# A nanobody against ribosomal protein bL25

The target is an L25 domain-containing protein from Paenibacillus, related to the bL25 component of the large ribosomal subunit. The binder is a nanobody, numbered sequentially along its chain rather than by an antibody scheme.

Target sequence: MALALQAERRVTETKGQLRQLRANGKVPGIVYGNGEENVPIVVDEKKLHPILAYHADSIVELDIPGIGTKQVRIESVQRDCLVGKCEHIDFRLVRGEADAGSKEAAEAEVDAARLEASAATES

Starting binder: QVQLQESGGGLVQAGGSLRLSCAASGRTFDIPLMGWYRQAPGKERELVATITRGGYTAYADSVRGRFTIARDNAKNTVYLQMNSLNPEDTAVYYCNAFVYDPETDEEYRYWGQGTQVTVSS

Predicted structure:
């Protein structure tokens, strides 16, 4: 069963916005990678909690209205030092099954593609 | 609080190479995402490449296979190696960093001043 998480886009306009989102049971975050603009988002704290607790290393299907469903991994989590609640979360877009393993595999794939492009241009 | 200083731009002939550098200075903490954007005259700014602190890279389709982004975390510096340049790559290139700062509980997006890259035919 795939892990799914609903997200909503947000605008980063005002000081104190992040604190207000958390007061409403939301966790602010950002999605980046895959050659696309980063996307400021919010997710429901209650929905995020079990993913952080039991599936932090798993691929998550992040559904963002207007953009679609994206496969992501958790890249970084900032927690409140007093109570340990998630204060901010970073998601990294994955480019398919190769990225599911490790960053070394992703780096090797990029390096191999670059080498292949160089060989093609030498002909 | 964070300053981005770009270098390496200039004039180069088509087919040539150029290496851009961007050093981050100021209050130092982990910067999770750094990258390069570009803006040609009369066009909107576009993302070129990004790199995470952990080394995961991503590229716009228009530069994939020609550009390589790299990061030296010890120097807080990001590089963009640009090979096989063509006139369509002519633009002002901006270094960018996105930071959530837990001390201020705010998100910041920092930009460099931009460096001109001109590719002549």
């Amino acid at each position: 069963m795939a892990l799914a998480l609903q997200a909503e886009r947000r605008v980063t306009e005002t000081k104190g916005q992040l604190r207000q989102l958390r007061a409403n049971g939301k966790v602010p975050g950002i999605v980046y990678g895959n050659g696309e603009e980063n996307v400021p988002i919010v997710v429901d704290e209650k929905k995020l909690h079990p993913i952080l607790a039991y599936h932090a290393d798993s691929i998550v299907e992040l559904d963002i209205p207007g953009i679609g469903t994206k496969q992501v991994r958790i890249e970084s989590v900032q927690r409140d030092c007093l109570v340990g609640k998630c204060e901010h979360i970073d998601f990294r877009l994955v480019r398919g099954e190769a990225d599911a393993g490790s960053k070394e595999a992703a780096e090797a794939e990029v390096d191999a593609a670059r080498l292949e492009a160089s060989a093609a241009t030498e002909s | 609080q964070v300053q981005l200083q770009e270098s390496g731009g200039g004039l180069v002939q088509a087919g040539g190479s150029l290496r851009l550098s961007c050093a981050a200075s100021g209050r130092t903490f982990d910067i999770p995402l750094m990258g390069w954007y570009r803006q040609a005259p009369g066009k909107e700014r576009e993302l070129v490449a990004t790199i995470t602190r952990g080394g995961y890279t991503a590229y716009a389709d228009s530069v994939r296979g020609r550009f390589t982004i790299a990061r030296d975390n010890a120097k807080n510096t990001v590089y963009l190696q640009m090979n096989s340049l063509n006139p369509e790559d002519t633009a002002v290139y901006y270094c960018n960093a996105f930071v959530y700062d837990p001390e201020t509980d705010e998100e910041y997006r920092y930009w460099g001043q931009g460096t001109q890259v001109t590719v002549s035919s």

The site spans target strands bearing Ile30, Tyr32, His88 and Arg92, a helix bearing Leu18, Arg19 and Arg22, and loops around Arg10 and Gly35. Every structure and outcome here is a computed prediction, with no laboratory measurement behind it. Each step alters the working design, the best binder so far, and is judged against it. Substitutions always refer to the binder.

## CDR3 and the target's strands and helix

Problem 1. Is Leu33→Val + Thr104→Glu + Glu107→Asp predicted to weaken or strengthen association with the target?

Solution. It weakens predicted association greatly. Binder Leu33 rests on target Tyr32, while Glu107 forms a salt bridge with target Arg10 and a hydrogen bond with His88. Thr104 has no steady partner. Shortening two contacting side chains may cost reach, but the variant has no reliable placement to inspect. The starting binder remains the working design.

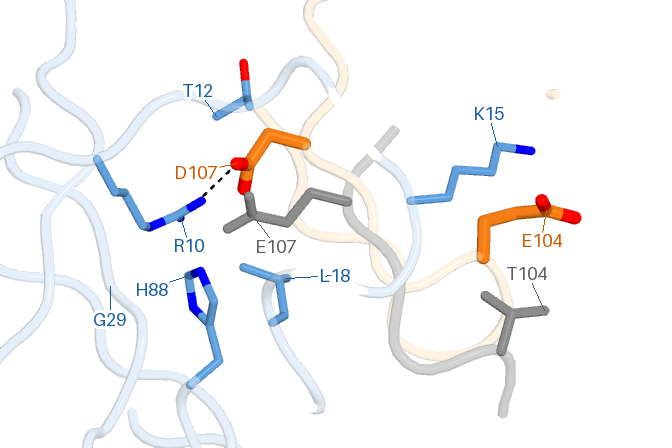
Glu107→Asp and Thr104→Glu near target Arg10, Leu18 and His88, with old side chains gray, new ones orange and target residues blue. Here and below, any dashes link polar atoms that lie close in one sampled model; the text follows the consensus of the predictions, so the two can differ.

Problem 2. True or false: Tyr59→Asp + Phe98→Ser + Arg109→His strengthens predicted binding.

Solution. False; it gets weaker. Binder Tyr59 only grazes target Gly35, but Phe98 covers target Ile30 and Arg109 hydrogen-bonds to target Asn38. Serine probably cannot replace a ring against that hydrophobic side chain. The variant's position is uncertain, and it is dropped.

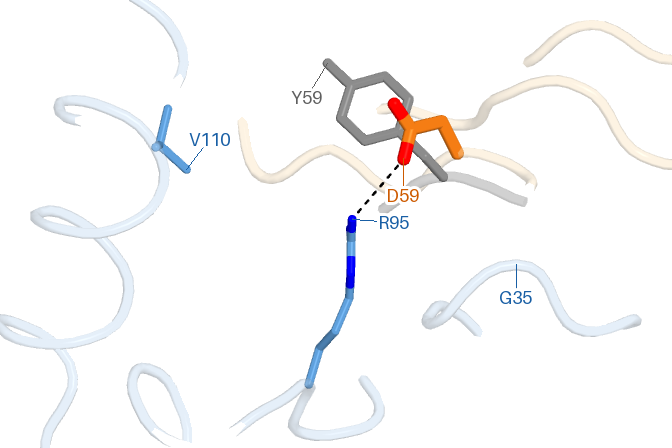
Tyr59→Asp near target Gly35 and Arg95.

Problem 3. What consequence does Leu33→Val + Phe98→Arg + Glu107→Asp have for modelled binding?

Solution. It becomes much weaker, so nothing is kept. Besides repeating two shortenings from step 1, this puts a charge where the binder's ring meets target Ile30. That is a plausible mismatch, though no dependable complex emerges to confirm it.

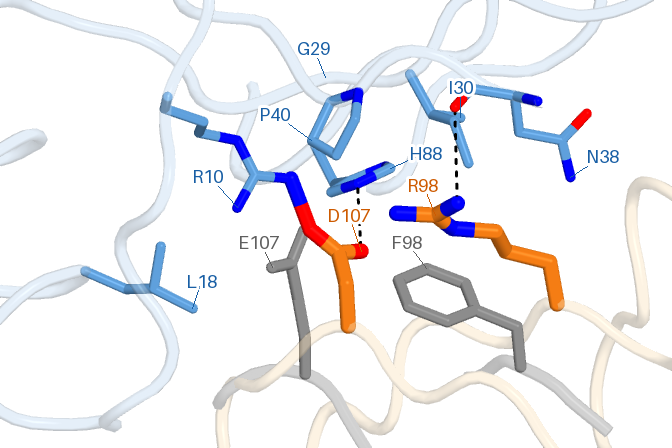
Glu107→Asp and Phe98→Arg near target Arg10, Ile30 and His88.

Problem 4. In your view, is Tyr56→Phe + Glu106→Pro + Glu107→Asp expected to make the binder stick better?

Solution. No, predicted binding is far worse. Binder Tyr56 lies against target Arg92 and Ser102, and Glu106 meets target Lys15 and the Gly16 backbone. Proline could constrain CDR3 just as the neighboring acid shortens. With no settled arrangement, the cause stays open and the variant is discarded.

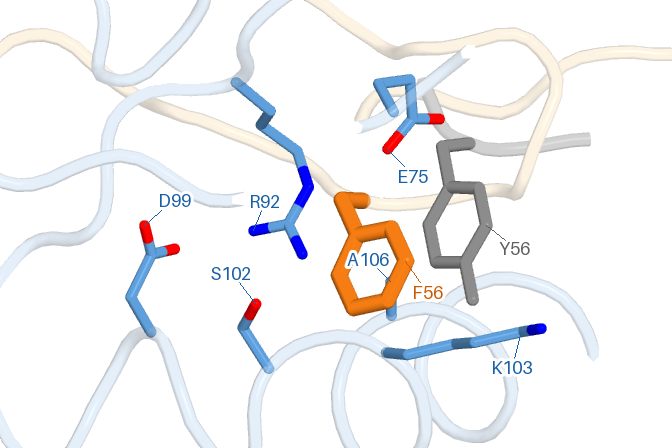
Tyr56→Phe near target Glu75, Arg92 and Ser102.

Problem 5. Tell me plainly whether Tyr56→Pro + Tyr59→Glu + Glu107→Ser helps or harms predicted binding.

Solution. It harms it severely and is set aside. The binder gives up both the ring facing target Arg92 and the charge paired with target Arg10. Either loss might explain why the model cannot place it confidently.

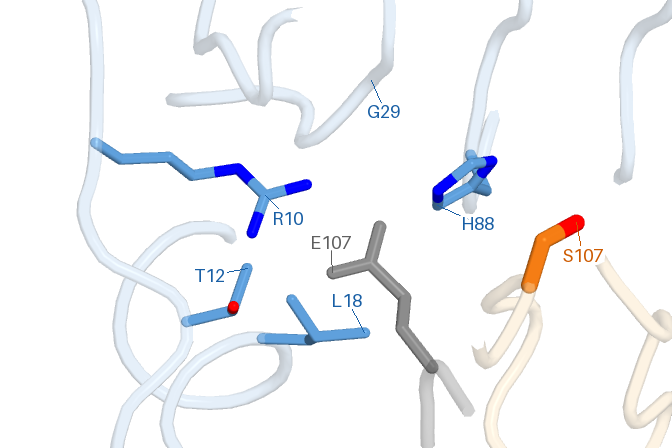
Glu107→Ser, laid onto the earlier pose, near target Arg10, Leu18 and His88.

Problem 6. Does Thr57→His + Phe98→Gly + Asp105→Asn weaken or strengthen the modelled association?

Solution. It weakens it sharply, leaving the working design unchanged. Binder Thr57 has no regular contact. Glycine removes the side chain covering target Ile30, and asparagine cannot keep Asp105's salt bridges to target Arg19 and Arg22. No trustworthy structure separates these effects.

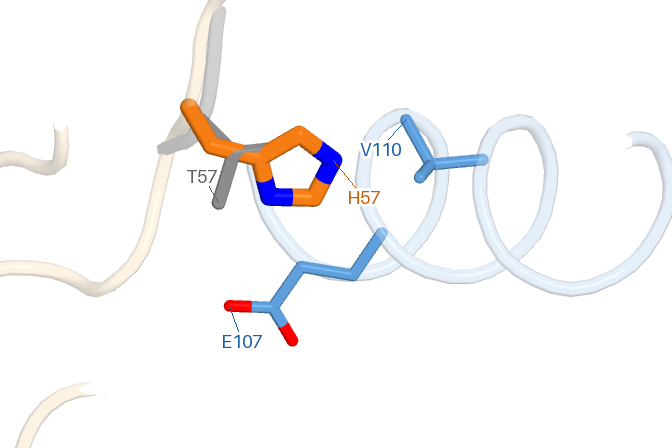
Thr57→His, laid onto the earlier pose, near target Glu107 and Val110.

Problem 7. True or false: Ala58→Ser + Phe98→Tyr + Pro102→Arg strengthens predicted binding.

Solution. True, it improves greatly, and this becomes the working design. Binder Ser58 keeps alanine's contacts and adds hydrogen bonds to the backbone of target Asn34 and Gly35. Tyr98 still covers target Ile30 and now hydrogen-bonds to His88. Arg102 lies against target Gln78, which proline only brushed. The two added hydroxyls seem to supply polar bonds without sacrificing packing, but the binder also shifts, and no substitution can claim sole credit.

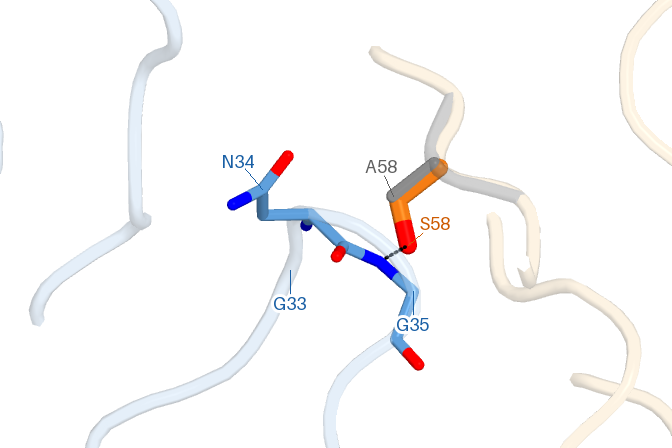
Ala58→Ser beside target Gly33, Asn34 and Gly35, with the old binder laid onto the new pose.

Problem 8. What does Ser58→Trp + Tyr100→Asp + Asp105→Phe do to computed binding?

Solution. It makes it much weaker and is not kept. Tryptophan may crowd the target loop that binder Ser58 bonds to. Aspartate removes Tyr100's ring from target Leu18, Gln78 and His88, and phenylalanine cannot pair with target Arg22 as Asp105 does. These remain inferences, since no convincing complex forms.

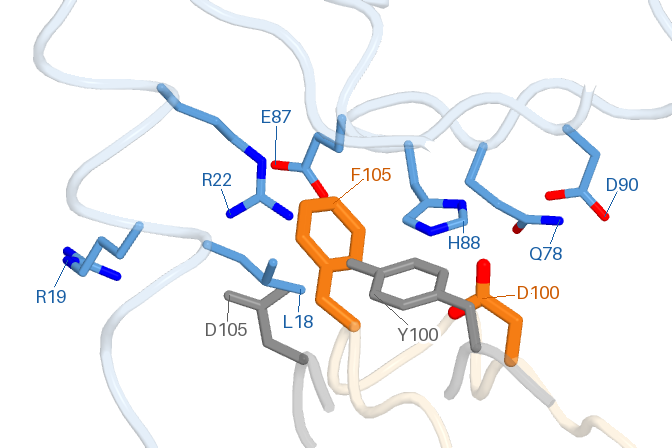
Asp105→Phe and Tyr100→Asp, laid onto the earlier pose, near target Leu18, Arg22, Gln78 and His88.

## The CDR loops and the edges of the site

Problem 9. Would you expect Leu33→Val + Tyr100→Phe + Glu107→Asp to make the binder stick better?

Solution. No, predicted binding is worse, and the working design stands. Binder Val33 still touches target Tyr32. Phe100 keeps its packing but loses the hydrogen bond to target Arg22, a possible cause. Asp107 retains the salt bridge to target Arg10, trading Leu18 and His88 for Thr12 and a backbone bond with Glu13. Elsewhere, binder Tyr37 loses its bond to target Glu37.

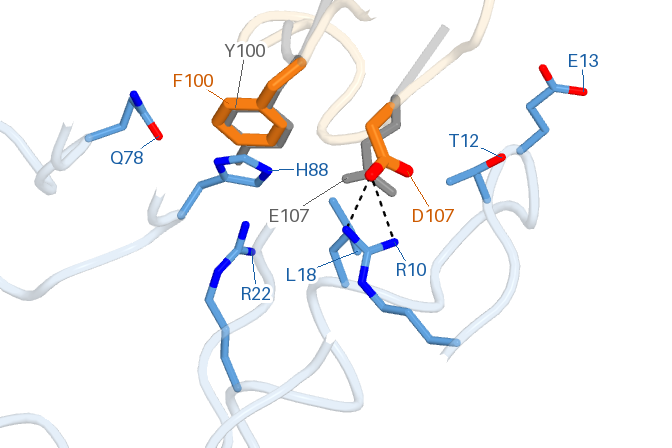
Tyr100→Phe and Glu107→Asp near target Arg10, Glu13, Arg22 and His88.

Problem 10. Does Pro32→His + Glu107→Asp + Arg109→Phe help or harm modelled binding?

Solution. It helps greatly, and all three carry forward. Where proline barely reached the target, binder His32 meets target Gln78 and hydrogen-bonds to Asp90. Asp107 repeats its contacts from step 9. Phe109 gives up arginine's salt bridge to target Glu37, nestles among Thr12, Ile30, Asn38 and Pro40, and adds a backbone bond to Glu13. That largely uncharged patch plausibly suits a ring. The binder shifts, and Asp107's presence here suggests that its earlier losses depend on the surrounding sequence.

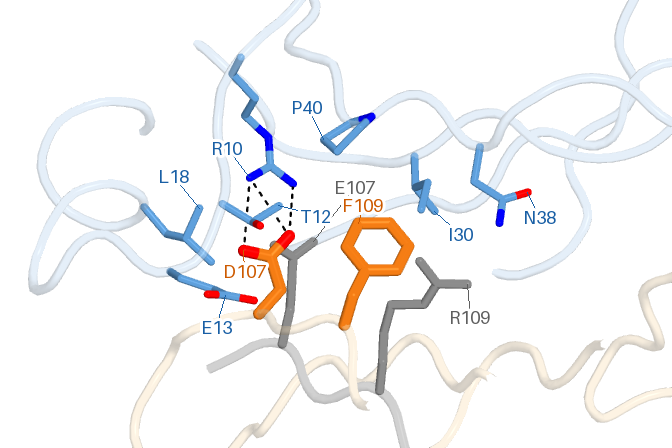
Glu107→Asp and Arg109→Phe near target Arg10, Thr12, Glu13, Ile30 and Pro40.

Problem 11. Is Gly54→Leu + Tyr98→Val + Asp105→Asn predicted to weaken or strengthen association?

Solution. It weakens predicted association greatly and is dropped. Leucine adds bulk where binder Gly54 skims target Glu75, and Asn105 lacks the charge for target Arg22. Valine removes both the ring and the hydroxyl that engage target Ile30 and His88. The placement is unreliable, as in every variant lacking a ring at binder position 98.

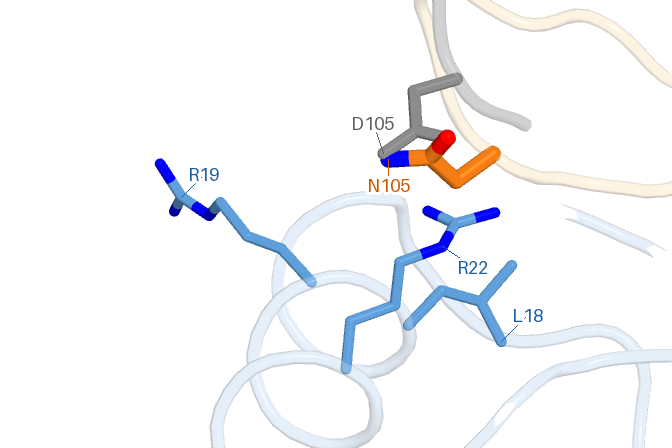
Asp105→Asn near target Leu18, Arg19 and Arg22.

Problem 12. True or false: Gly55→Asn + Tyr59→Ala + Asp105→Ser strengthens predicted binding.

Solution. False; it is essentially unchanged, so the working design stays. Binder positions 55 and 59 make little contact before or after. Ser105 replaces the salt bridge to target Arg22 with a backbone hydrogen bond. That charge therefore appears dispensable here, which makes its loss a doubtful explanation for earlier setbacks.

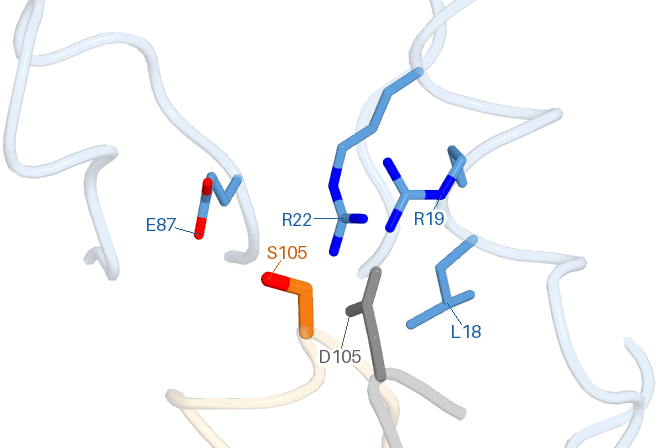
Asp105→Ser near target Arg19, Arg22 and Glu87.

Problem 13. What consequence does Tyr98→Phe + Arg102→Lys + Phe109→Trp have for modelled binding?

Solution. It becomes far weaker, and none is retained. Binder Phe98 keeps its packing but loses the hydrogen bond to target His88. Lys102 preserves arginine's bond to the target Arg79 backbone. Trp109 loses target Thr12 and Pro40 as the binder shifts, so the larger ring may fit less well.

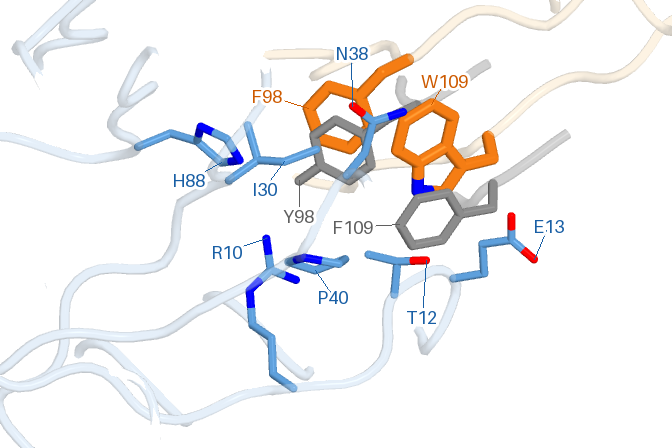
Phe109→Trp and Tyr98→Phe near target Thr12, Ile30, Pro40 and His88.

## CDR2, CDR3 and the target's sheet

Problem 14. In your view, does Thr50→Ile + Tyr56→Phe + Tyr98→Phe improve the predicted grip on the target?

Solution. No, it makes it much worse and is discarded. Binder Ile50, where threonine hardly touched anything, gains packing on target Tyr32, as does Phe56. However, position 56 loses its hydrogen bond to target Arg92, and position 98 again loses its bond to His88. Added hydrophobic contact apparently fails to compensate.

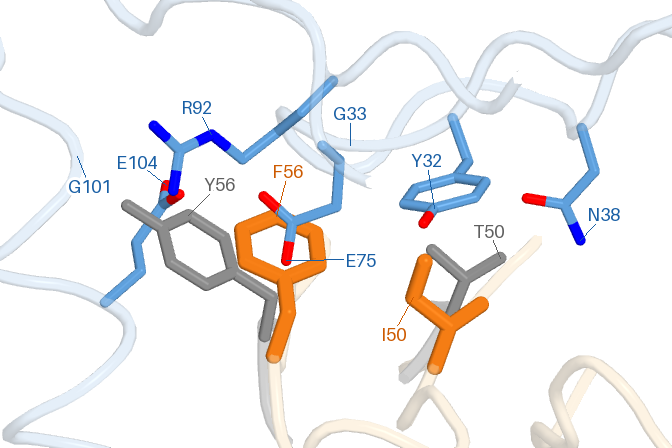
Tyr56→Phe and Thr50→Ile near target Tyr32, Asn38 and Arg92.

Problem 15. Tell me plainly whether Phe29→Tyr + Thr52→Asp + Tyr59→Gln helps or harms predicted binding.

Solution. It helps, giving a new working design. Binder position 29 stays out of steady contact, and 59 remains marginal. Asp52 exchanges threonine's hydrogen bond to target Glu75 for one to Tyr32, although it sits near Glu75's like charge. The binder shifts, Leu33 gaining target Asn38 and Phe109 losing Ile30. These mixed changes do not clearly explain the gain.

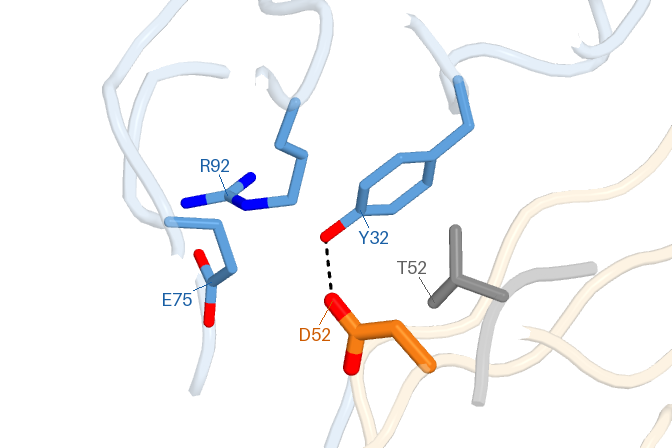
Thr52→Asp near target Tyr32, Glu75 and Arg92.

Problem 16. Does Asp52→Thr + Arg102→Pro + Asp107→Glu weaken or strengthen the computed association?

Solution. It weakens it, so these reversions are not kept. Binder Thr52 regains target Glu75. Pro102 forfeits everything arginine now touches: target Gln78, the Arg79 backbone and a salt bridge with Glu87. Glu107 still pairs with target Arg10, but binder residues 107 to 109 all lose Glu13 as the binder moves. Either CDR3 loss could contribute.

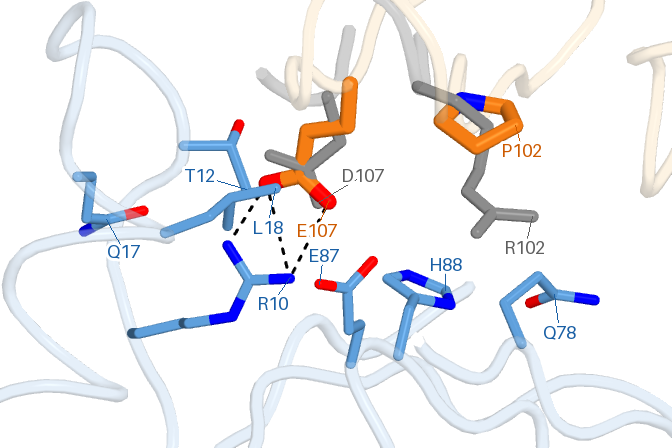
Asp107→Glu and Arg102→Pro near target Arg10, Thr12, Gln78 and Glu87.

## What the target wants from a binder

The best design comes from step 15 and carries the substitutions of steps 7, 10 and 15. It has a confidently modelled interface and is predicted to bind far better than the start.

Final binder: QVQLQESGGGLVQAGGSLRLSCAASGRTYDIHLMGWYRQAPGKERELVATIDRGGYTSQADSVRGRFTIARDNAKNTVYLQMNSLNPEDTAVYYCNAYVYDRETDEDYFYWGQGTQVTVSS

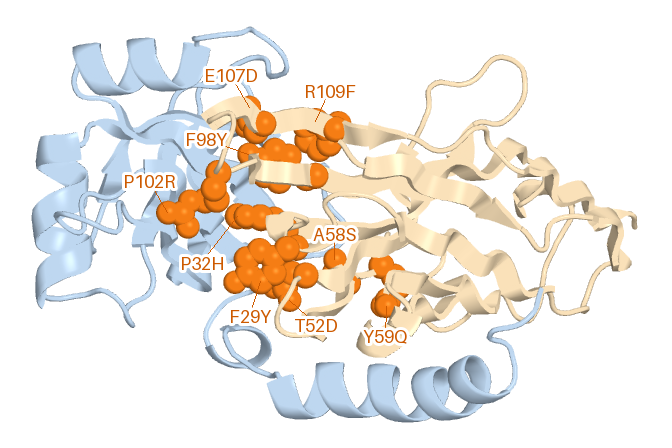
The final complex, with the target pale blue, the binder pale orange and side chains differing from the start as orange spheres.

The predictions favor tyrosines at binder positions 98 and 100, which pack around target Ile30, Leu18 and His88 while hydrogen-bonding to His88 and Arg22. They also favor Asp107 against target Arg10 and Phe109 beside Thr12 and Pro40, both making backbone bonds to Glu13, with Arg102 reaching target Glu87.

Outside CDR3, the favored binder has His32 at target Asp90, Leu33 and Asp52 at Tyr32, Tyr56 at Arg92, and a small, polar Ser58 against the Gly35 loop. Binder positions 55, 59 and 105 look more tolerant.

The predictions argue against removing the ring at binder position 98, stripping hydroxyls from the interface tyrosines, or placing tryptophan at 58 or 109. Every substitution was tested alongside others, so these preferences are inferred from combinations.